The target is the ChsH2 C-terminal OB-fold domain-containing protein from Bradyrhizobium.

Target sequence: MVRRIALRDDLFVEGPPPRLVCGKCFETGEISYPLRADARDRVEVDGAGTLLNFTRVLRGIPGLNTSFAIGLIKLDAGPVLTAPLVDWENADLRSGARVSMVIGEIKRDASGNVFVGPKFRPAESVGT

Starting antibody Fv, numbered sequentially along each chain: VH: QVQLLESGAVLARPGTSVKISCKASGFTSTSLNMHWVKQRPGQGLEWIGGNYPRYDFTMYDPKFQGRVTITADTSTSTVFMELSSLRSEDTAVYYCARIFNMGLDYWGQGTLVTVSS VL: DIQMTQSPSSLSASVGDRVTITCKASQDIELDLSWYQQKPEKAPKSLIYYSFLLDDGVPSRFSGSGSGTDYTLTISSLQPEDFATYYCLQDLDFPYTFGGGTKVEIK

A model of the two together, with the target as the first chain:
Amino acid sequence: MVRRIALRDDLFVEGPPPRLVCGKCFETGEISYPLRADARDRVEVDGAGTLLNFTRVLRGIPGLNTSFAIGLIKLDAGPVLTAPLVDWENADLRSGARVSMVIGEIKRDASGNVFVGPKFRPAESVGT
Amino acid sequence: QVQLLESGAVLARPGTSVKISCKASGFTSTSLNMHWVKQRPGQGLEWIGGNYPRYDFTMYDPKFQGRVTITADTSTSTVFMELSSLRSEDTAVYYCARIFNMGLDYWGQGTLVTVSS
Amino acid sequence: DIQMTQSPSSLSASVGDRVTITCKASQDIELDLSWYQQKPEKAPKSLIYYSFLLDDGVPSRFSGSGSGTDYTLTISSLQPEDFATYYCLQDLDFPYTFGGGTKVEIK
Repeated sequence: MVRRIALRDDLFVEGPPPRLVCGKCFETGEISYPLRADARDRVEVDGAGTLLNFTRVLRGIPGLNTSFAIGLIKLDAGPVLTAPLVDWENADLRSGARVSMVIGEIKRDASGNVFVGPKFRPAESVGT
Repeated sequence: QVQLLESGAVLARPGTSVKISCKASGFTSTSLNMHWVKQRPGQGLEWIGGNYPRYDFTMYDPKFQGRVTITADTSTSTVFMELSSLRSEDTAVYYCARIFNMGLDYWGQGTLVTVSS
Repeated sequence: DIQMTQSPSSLSASVGDRVTITCKASQDIELDLSWYQQKPEKAPKSLIYYSFLLDDGVPSRFSGSGSGTDYTLTISSLQPEDFATYYCLQDLDFPYTFGGGTKVEIK
């Protein structure tokens, strides 16, 4: 039996649309990610944001079929987080690119259980 | 007042079993996903296993497979670890630890298990 | 299993020193590395997650860096309360594995 398991507690909700689980400081309104275990205010925020920086692990390593990228994302709601990038093969990955969150496979164990979490892809629309 | 409270120290004889509890209270999340970590006196940290009750999923380090059982009682917000066929090398502090975000960010106070012949 | 090689196993340092601790993984762990501080007879305390993100309440003199197989914890100016044992943990794949620890002692 294959299970679809959230990699971590309280990082996201599936949607539609999928959202990130964050803390909100009541006094300042500041949004933080991930949710702290003792947070008083829990909020769900849209996964839209801006790519601040990224790393392509396998740039220049021919013959390995393990190409992937990790991004540092500033959410429009304020928090910064690190997550895998997807669907970037046909996009111009650069600092400042707009991204949106999806939930996808992070890893799979030997029994075929799928652990899922937030990933970011290029935003589909510009200027609306 | 978030707390992972473990049960008290145990003195046990070789070949017997011990069951340690870990009660979660004050957490915003009701998840009982919990991991267990062993530390022998003067030694480093060693991961034992993790339990994901919502998914009916439990993982153990192969070194403990067959001797350890991790279970949860969601009605009391309590997770248990049972270790059987105790040996002298099982003398250690056992921590429950929670994956709330990325990493083991909340830890119980530890339960000392002493195995003496 | 993913092996974590932590170095050094111990070091002596003075208050104000810059301290660097490294962990090397047997395979790419994709930034799924956290750092913990443990003082004698206490539970570990989380310092860094996702290789470089400071946990809440952790002083800014602590920083994490690295990617792939090589990861580093740095204390920019060692304080008296920083004398402790430090561990890295990979949580990319089961079984999760800790580094062997680095004891930071006062010189």

All structures and effects described here come from computational prediction, not from measurement.

## Design 1: heavy-chain Y55H/I99Y

If heavy-chain Y55H/I99Y is introduced, binding is predicted to weaken. In the starting design, Y55 in CDR-H2 rests against target I5 and hydrogen-bonds to the backbone of target A6, while I99 in CDR-H3 lies against target R8. The mutant cannot be placed reliably, and the two effects cannot be separated. The starting design remains the current lead.

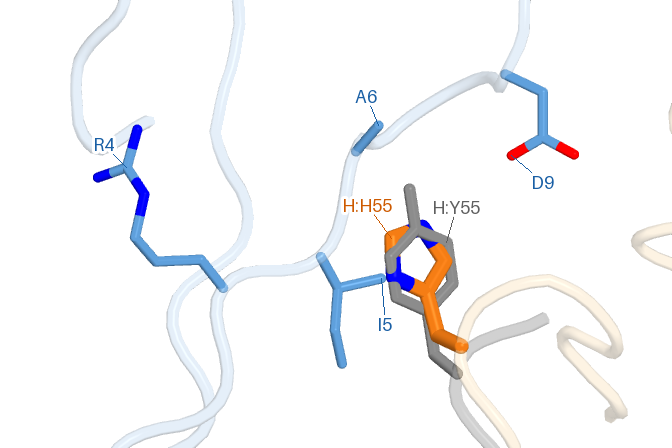
Heavy-chain Y55H, with the old side chain in gray, the new one in orange and target R4, I5, A6 and D9 in blue. These views use one predicted model apiece and draw its polar contacts as dashes; the description keeps to bonds found in a majority of the models.

## Design 2: heavy-chain I99V

In terms of predicted binding, heavy-chain I99V is a step backward from the current lead and is dropped. Valine is one carbon smaller than isoleucine, so it may cover less of the aliphatic stretch of target R8. No dependable structure of the mutant is available to confirm this.

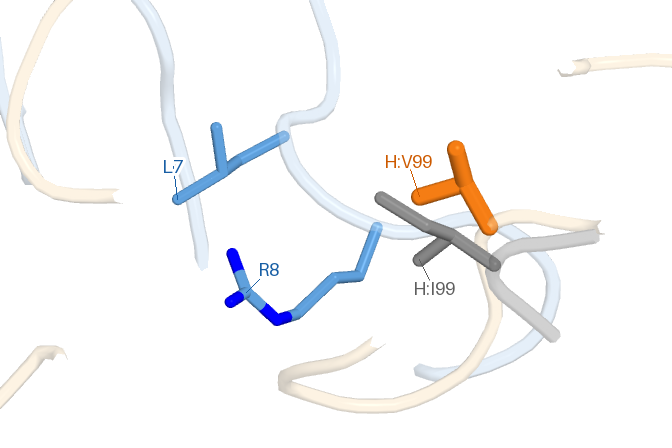
Heavy-chain I99V with target L7 and R8.

## Design 3: light-chain E30D/D91M/Y96F

Predicted binding after light-chain E30D/D91M/Y96F is reduced. In the current lead, E30 has no stable partner, D91 grazes target R8 and K107, and Y96 just reaches K107. Removing a carboxylate and a hydroxyl near these basic residues may be costly, but the mutant's placement is uncertain and no single mutation can be blamed. None is kept.

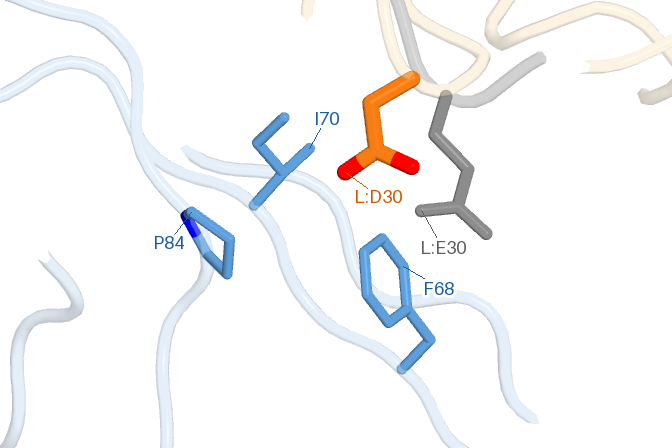
Light-chain E30D with target F68, I70 and P84.

## Design 4: light-chain D28V

With light-chain D28V introduced, binding is expected to stay about the same. The aspartate in CDR-L1 makes no consistent contact, and valine only brushes target G60, so little appears to be lost or gained. The current lead keeps D28.

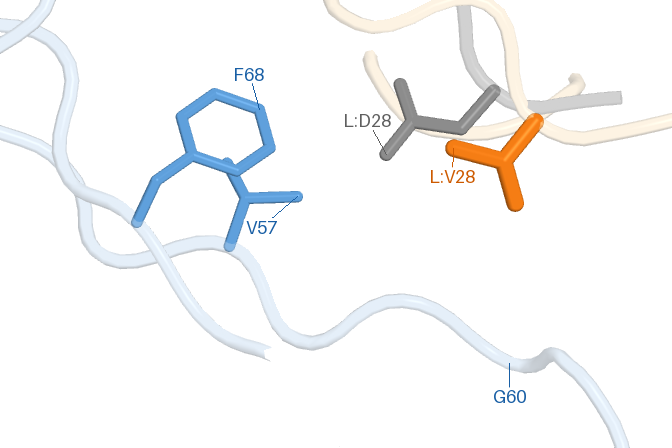
Light-chain D28V with target V57, G60 and F68.

## Design 5: heavy-chain F57V/N101V

For modelled binding, heavy-chain F57V/N101V is neither a gain nor a loss. F57 in CDR-H2 spans target R3, I5, N113 and F115, whereas valine reaches only I5. In CDR-H3, N101V gives up a backbone hydrogen bond to target R8, keeps contact with target P34 and adds target Y33.

Elsewhere, light-chain D55 gains a salt bridge to target R36, and light-chain F94 meets target K107. These gains may offset the losses. The pair is not carried forward.

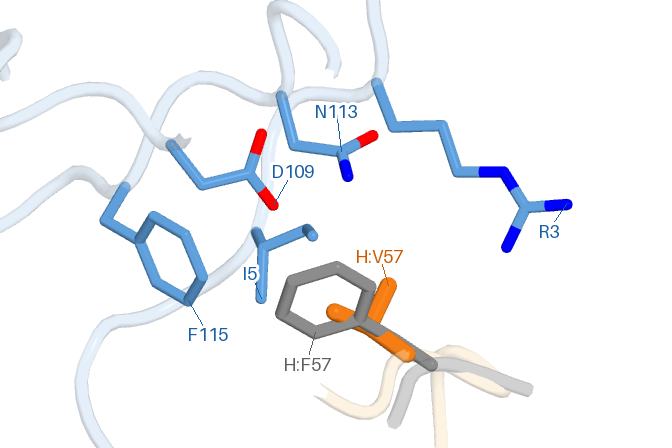
Heavy-chain F57V with target R3, I5, N113 and F115.

## Design 6: heavy-chain S29A/N33Q/G103D

Computed binding after heavy-chain S29A/N33Q/G103D is weaker, and the current lead stands. Alanine lacks the hydroxyl with which S29 hydrogen-bonds to target D10. N33 and G103, which lightly touch target D9 and R8 respectively, both become larger. Either the lost bond or crowding could be responsible, but the mutant yields no trustworthy complex to distinguish them.

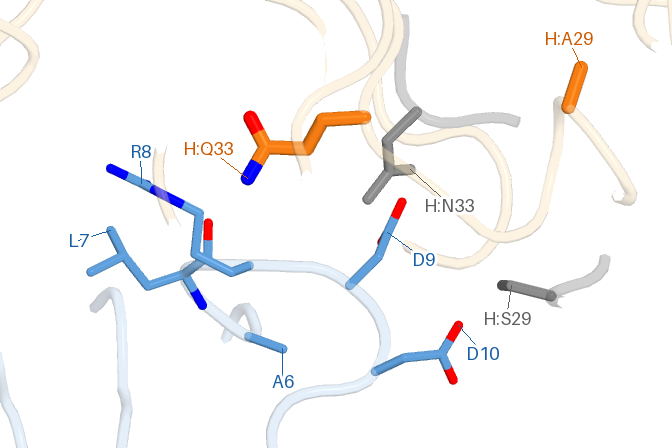
Heavy-chain S29A/N33Q, overlaid on the earlier design's pose, with target A6, L7, R8, D9 and D10.

## Design 7: light-chain L31I/L92I

If light-chain L31I/L92I is introduced, binding is predicted to improve. L31 in CDR-L1 only skims target I70, while isoleucine settles against it. Position 92 in CDR-L3 stays in marginal contact with target K107, but nearby light-chain F94 now leans on that lysine.

Moving the side-chain branch closer to the backbone may improve the fit while preserving hydrophobicity, though neither mutation is tested alone. This design becomes the current lead.

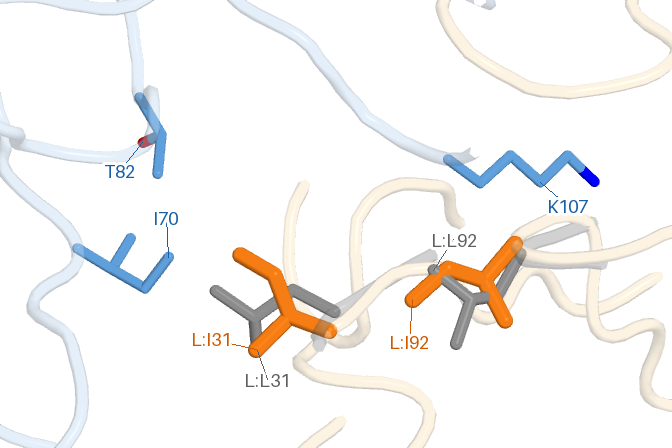
Light-chain L31I/L92I with target I70, T82 and K107.

## Design 8: heavy-chain Y55R, light-chain I31N

In terms of predicted binding, heavy-chain Y55R with light-chain I31N is a large step backward, and both are discarded. In the current lead, Y55 sits against target I5 and I31 against target I70. A charge and a polar amide plausibly suit these hydrophobic partners poorly, although the new contacts cannot be modelled reliably and each mutation's share is unknown.

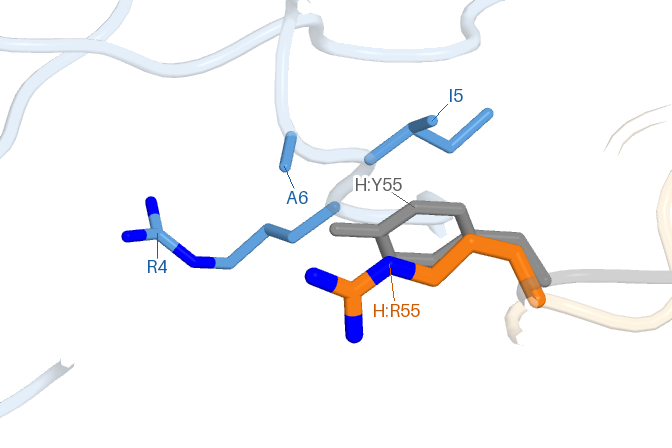
Heavy-chain Y55R with target R4, I5 and A6.

## Design 9: light-chain I31T

Expected binding after light-chain I31T is reduced, so I31 stays. Threonine branches like isoleucine but is shorter and carries a hydroxyl. The mutant has no well-defined binding position, yet the result suggests that branching alone is insufficient and that target I70 favors a larger nonpolar partner.

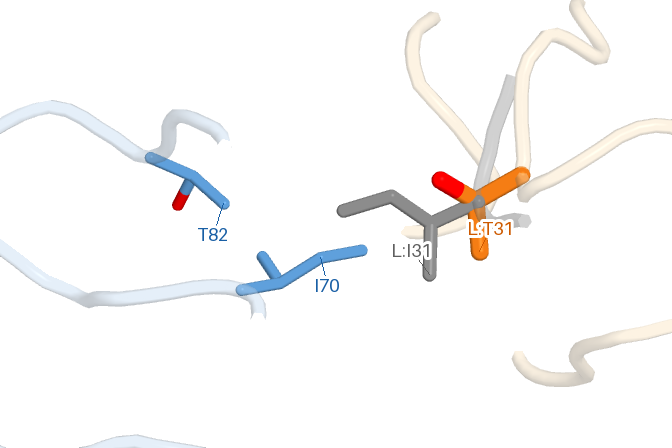
Light-chain I31T with target I70 and T82.

## Design 10: light-chain D28E

If light-chain D28E is introduced, predicted binding stays about the same. In the current lead, D28 now forms a salt bridge with target R59. The longer glutamate only grazes target R59 and I61, and light-chain E30 also loses its bridge to R59. The contacts do not explain why these losses cost so little. D28 is retained.

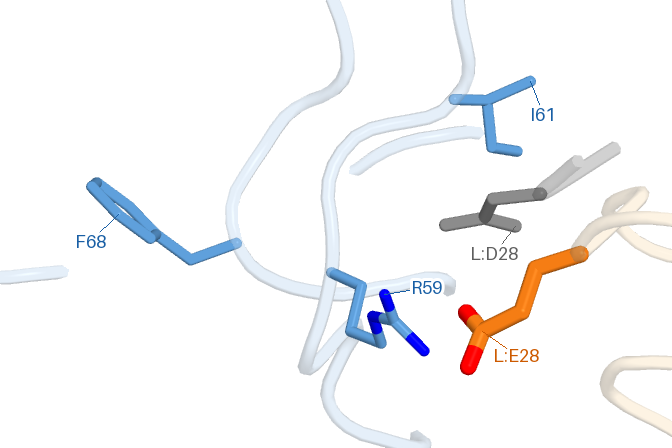
Light-chain D28E with target R59, I61 and F68.

## Design 11: heavy-chain I99K

For computed binding, heavy-chain I99K is a major setback relative to the current lead and is not kept. It replaces a nonpolar side chain lying against target R8 with a positively charged one. Repulsion is a reasonable inference, though the mutant's arrangement on the target is unresolved.

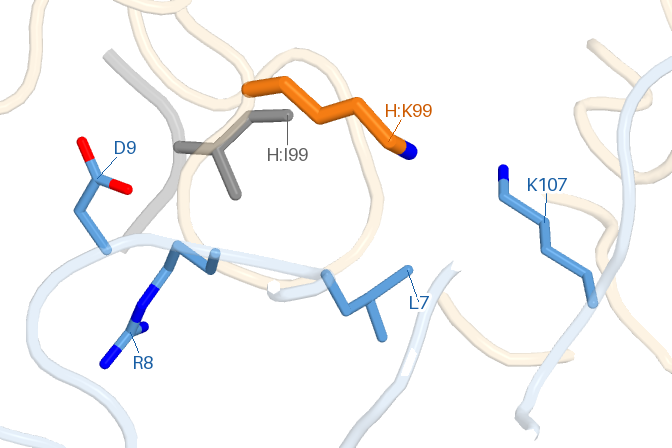
Heavy-chain I99K with target L7, R8, D9 and K107.

## Design 12: heavy-chain T30I/Y55S, light-chain D91R

Predicted binding after heavy-chain T30I/Y55S with light-chain D91R is greatly improved. T30 in CDR-H1 has no stable contact, and isoleucine just reaches target D10. S55 keeps the contact with target I5 and adds a backbone hydrogen bond to target R3. Light-chain D91R trades a salt bridge with target R8 for a backbone hydrogen bond to target K107.

The antibody also shifts on the target. Heavy-chain S31 gains packing and a backbone hydrogen bond with target D10, and heavy-chain N33 bonds to the backbone of target A6. Heavy-chain V2, T28 and I99 lose contacts with target A37, A39 and R8 respectively. The gain may come from this reseating and cannot be assigned to one mutation. All three enter the current lead.

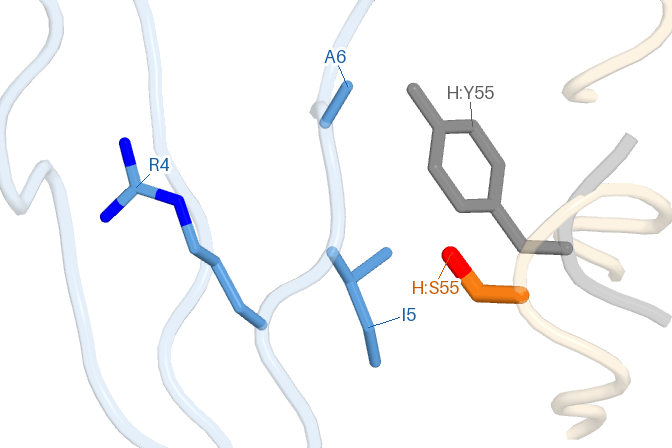
Heavy-chain Y55S with target R4, I5 and A6.

## Design 13: light-chain R91D

If light-chain R91D is introduced, binding is expected to improve. The restored aspartate keeps the backbone hydrogen bond to target K107 and adds a salt bridge to it, consistent with an acid suiting this lysine better than another base. Heavy-chain F27 and T28 gain backbone hydrogen bonds with target A37, and heavy-chain I30 replaces F27 in packing against it. Heavy-chain F100 loses contact with target L7 and R8.

The reversion becomes the current lead. It suggests that the previous gain comes from the heavy-chain pair, despite the arginine.

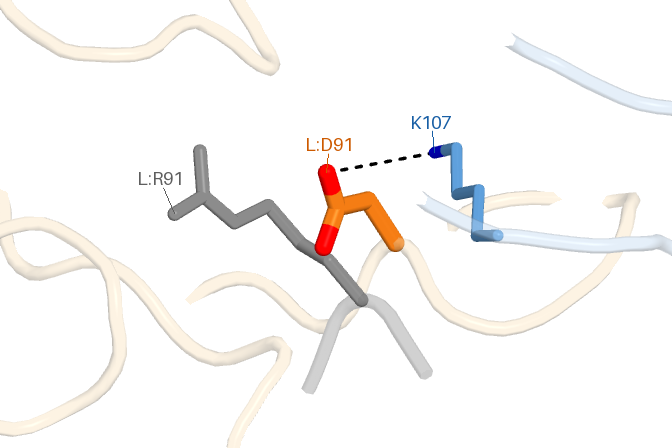
Light-chain R91D with target K107.

## Design 14: heavy-chain S31K/F57N

In terms of predicted binding, heavy-chain S31K/F57N falls far behind the current lead and is dropped. S31 hydrogen-bonds to target D9 and D10, while F57 covers target R3, I5, N113 and F115. Lysine may be too bulky for the serine's site despite its complementary charge, and asparagine gives up a broad aromatic surface. Without a credible mutant complex, either explanation remains open.

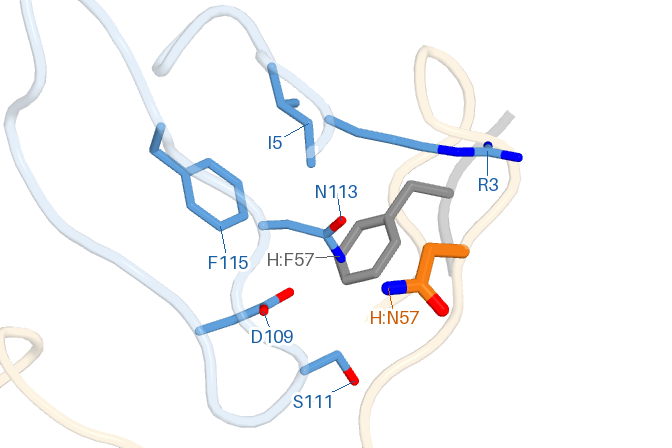
Heavy-chain F57N with target R3, I5, N113 and F115.

## What the target favors

The best design overall is design 13, which carries heavy-chain T30I/Y55S and light-chain L31I/L92I. Its interface is modelled with confidence, and its predicted binding is far better than that of the starting design.

Final sequence: VH: QVQLLESGAVLARPGTSVKISCKASGFTSISLNMHWVKQRPGQGLEWIGGNYPRSDFTMYDPKFQGRVTITADTSTSTVFMELSSLRSEDTAVYYCARIFNMGLDYWGQGTLVTVSS VL: DIQMTQSPSSLSASVGDRVTITCKASQDIEIDLSWYQQKPEKAPKSLIYYSFLLDDGVPSRFSGSGSGTDYTLTISSLQPEDFATYYCLQDIDFPYTFGGGTKVEIK

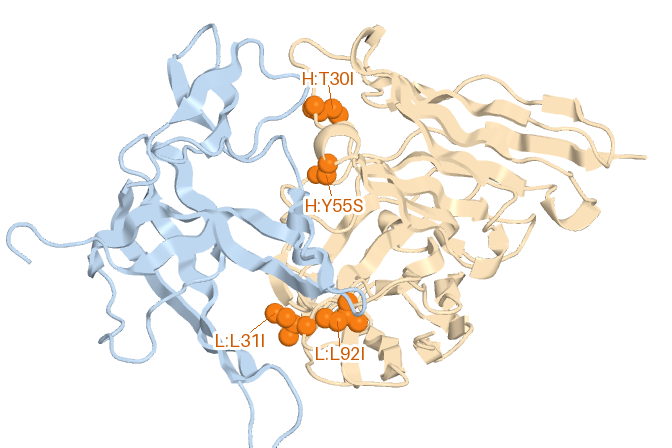
The final complex, with the target in pale blue, the binder in pale orange and side chains that differ from the start as orange spheres.

The predictions favor nonpolar side chains at two patches. Light-chain I31, Y50, F52 and L53 together cover the surface around target V57, F68 and I70. Heavy-chain Y52 and F57 cover target I5 and F115, although F57V is tolerated alongside N101V. Nearby, a small serine at heavy-chain 55 is favored when paired with isoleucine at heavy-chain 30.

The target stretch from A6 to D10 takes polar partners: heavy-chain S31 and N33 supply hydrogen bonds, and heavy-chain R54 and R98 pair with its aspartates. Target A37 bonds to the CDR-H1 backbone. Target K107 favors aspartate at light-chain 91, while light-chain 28 tolerates valine or glutamate in the backgrounds tried.

The predictions argue against polar residues at light-chain 31, arginine at light-chain 91 and the heavy-chain S31K/F57N combination. They also favor keeping isoleucine over valine or lysine at heavy-chain 99, although those comparisons precede the shift that takes it off target R8.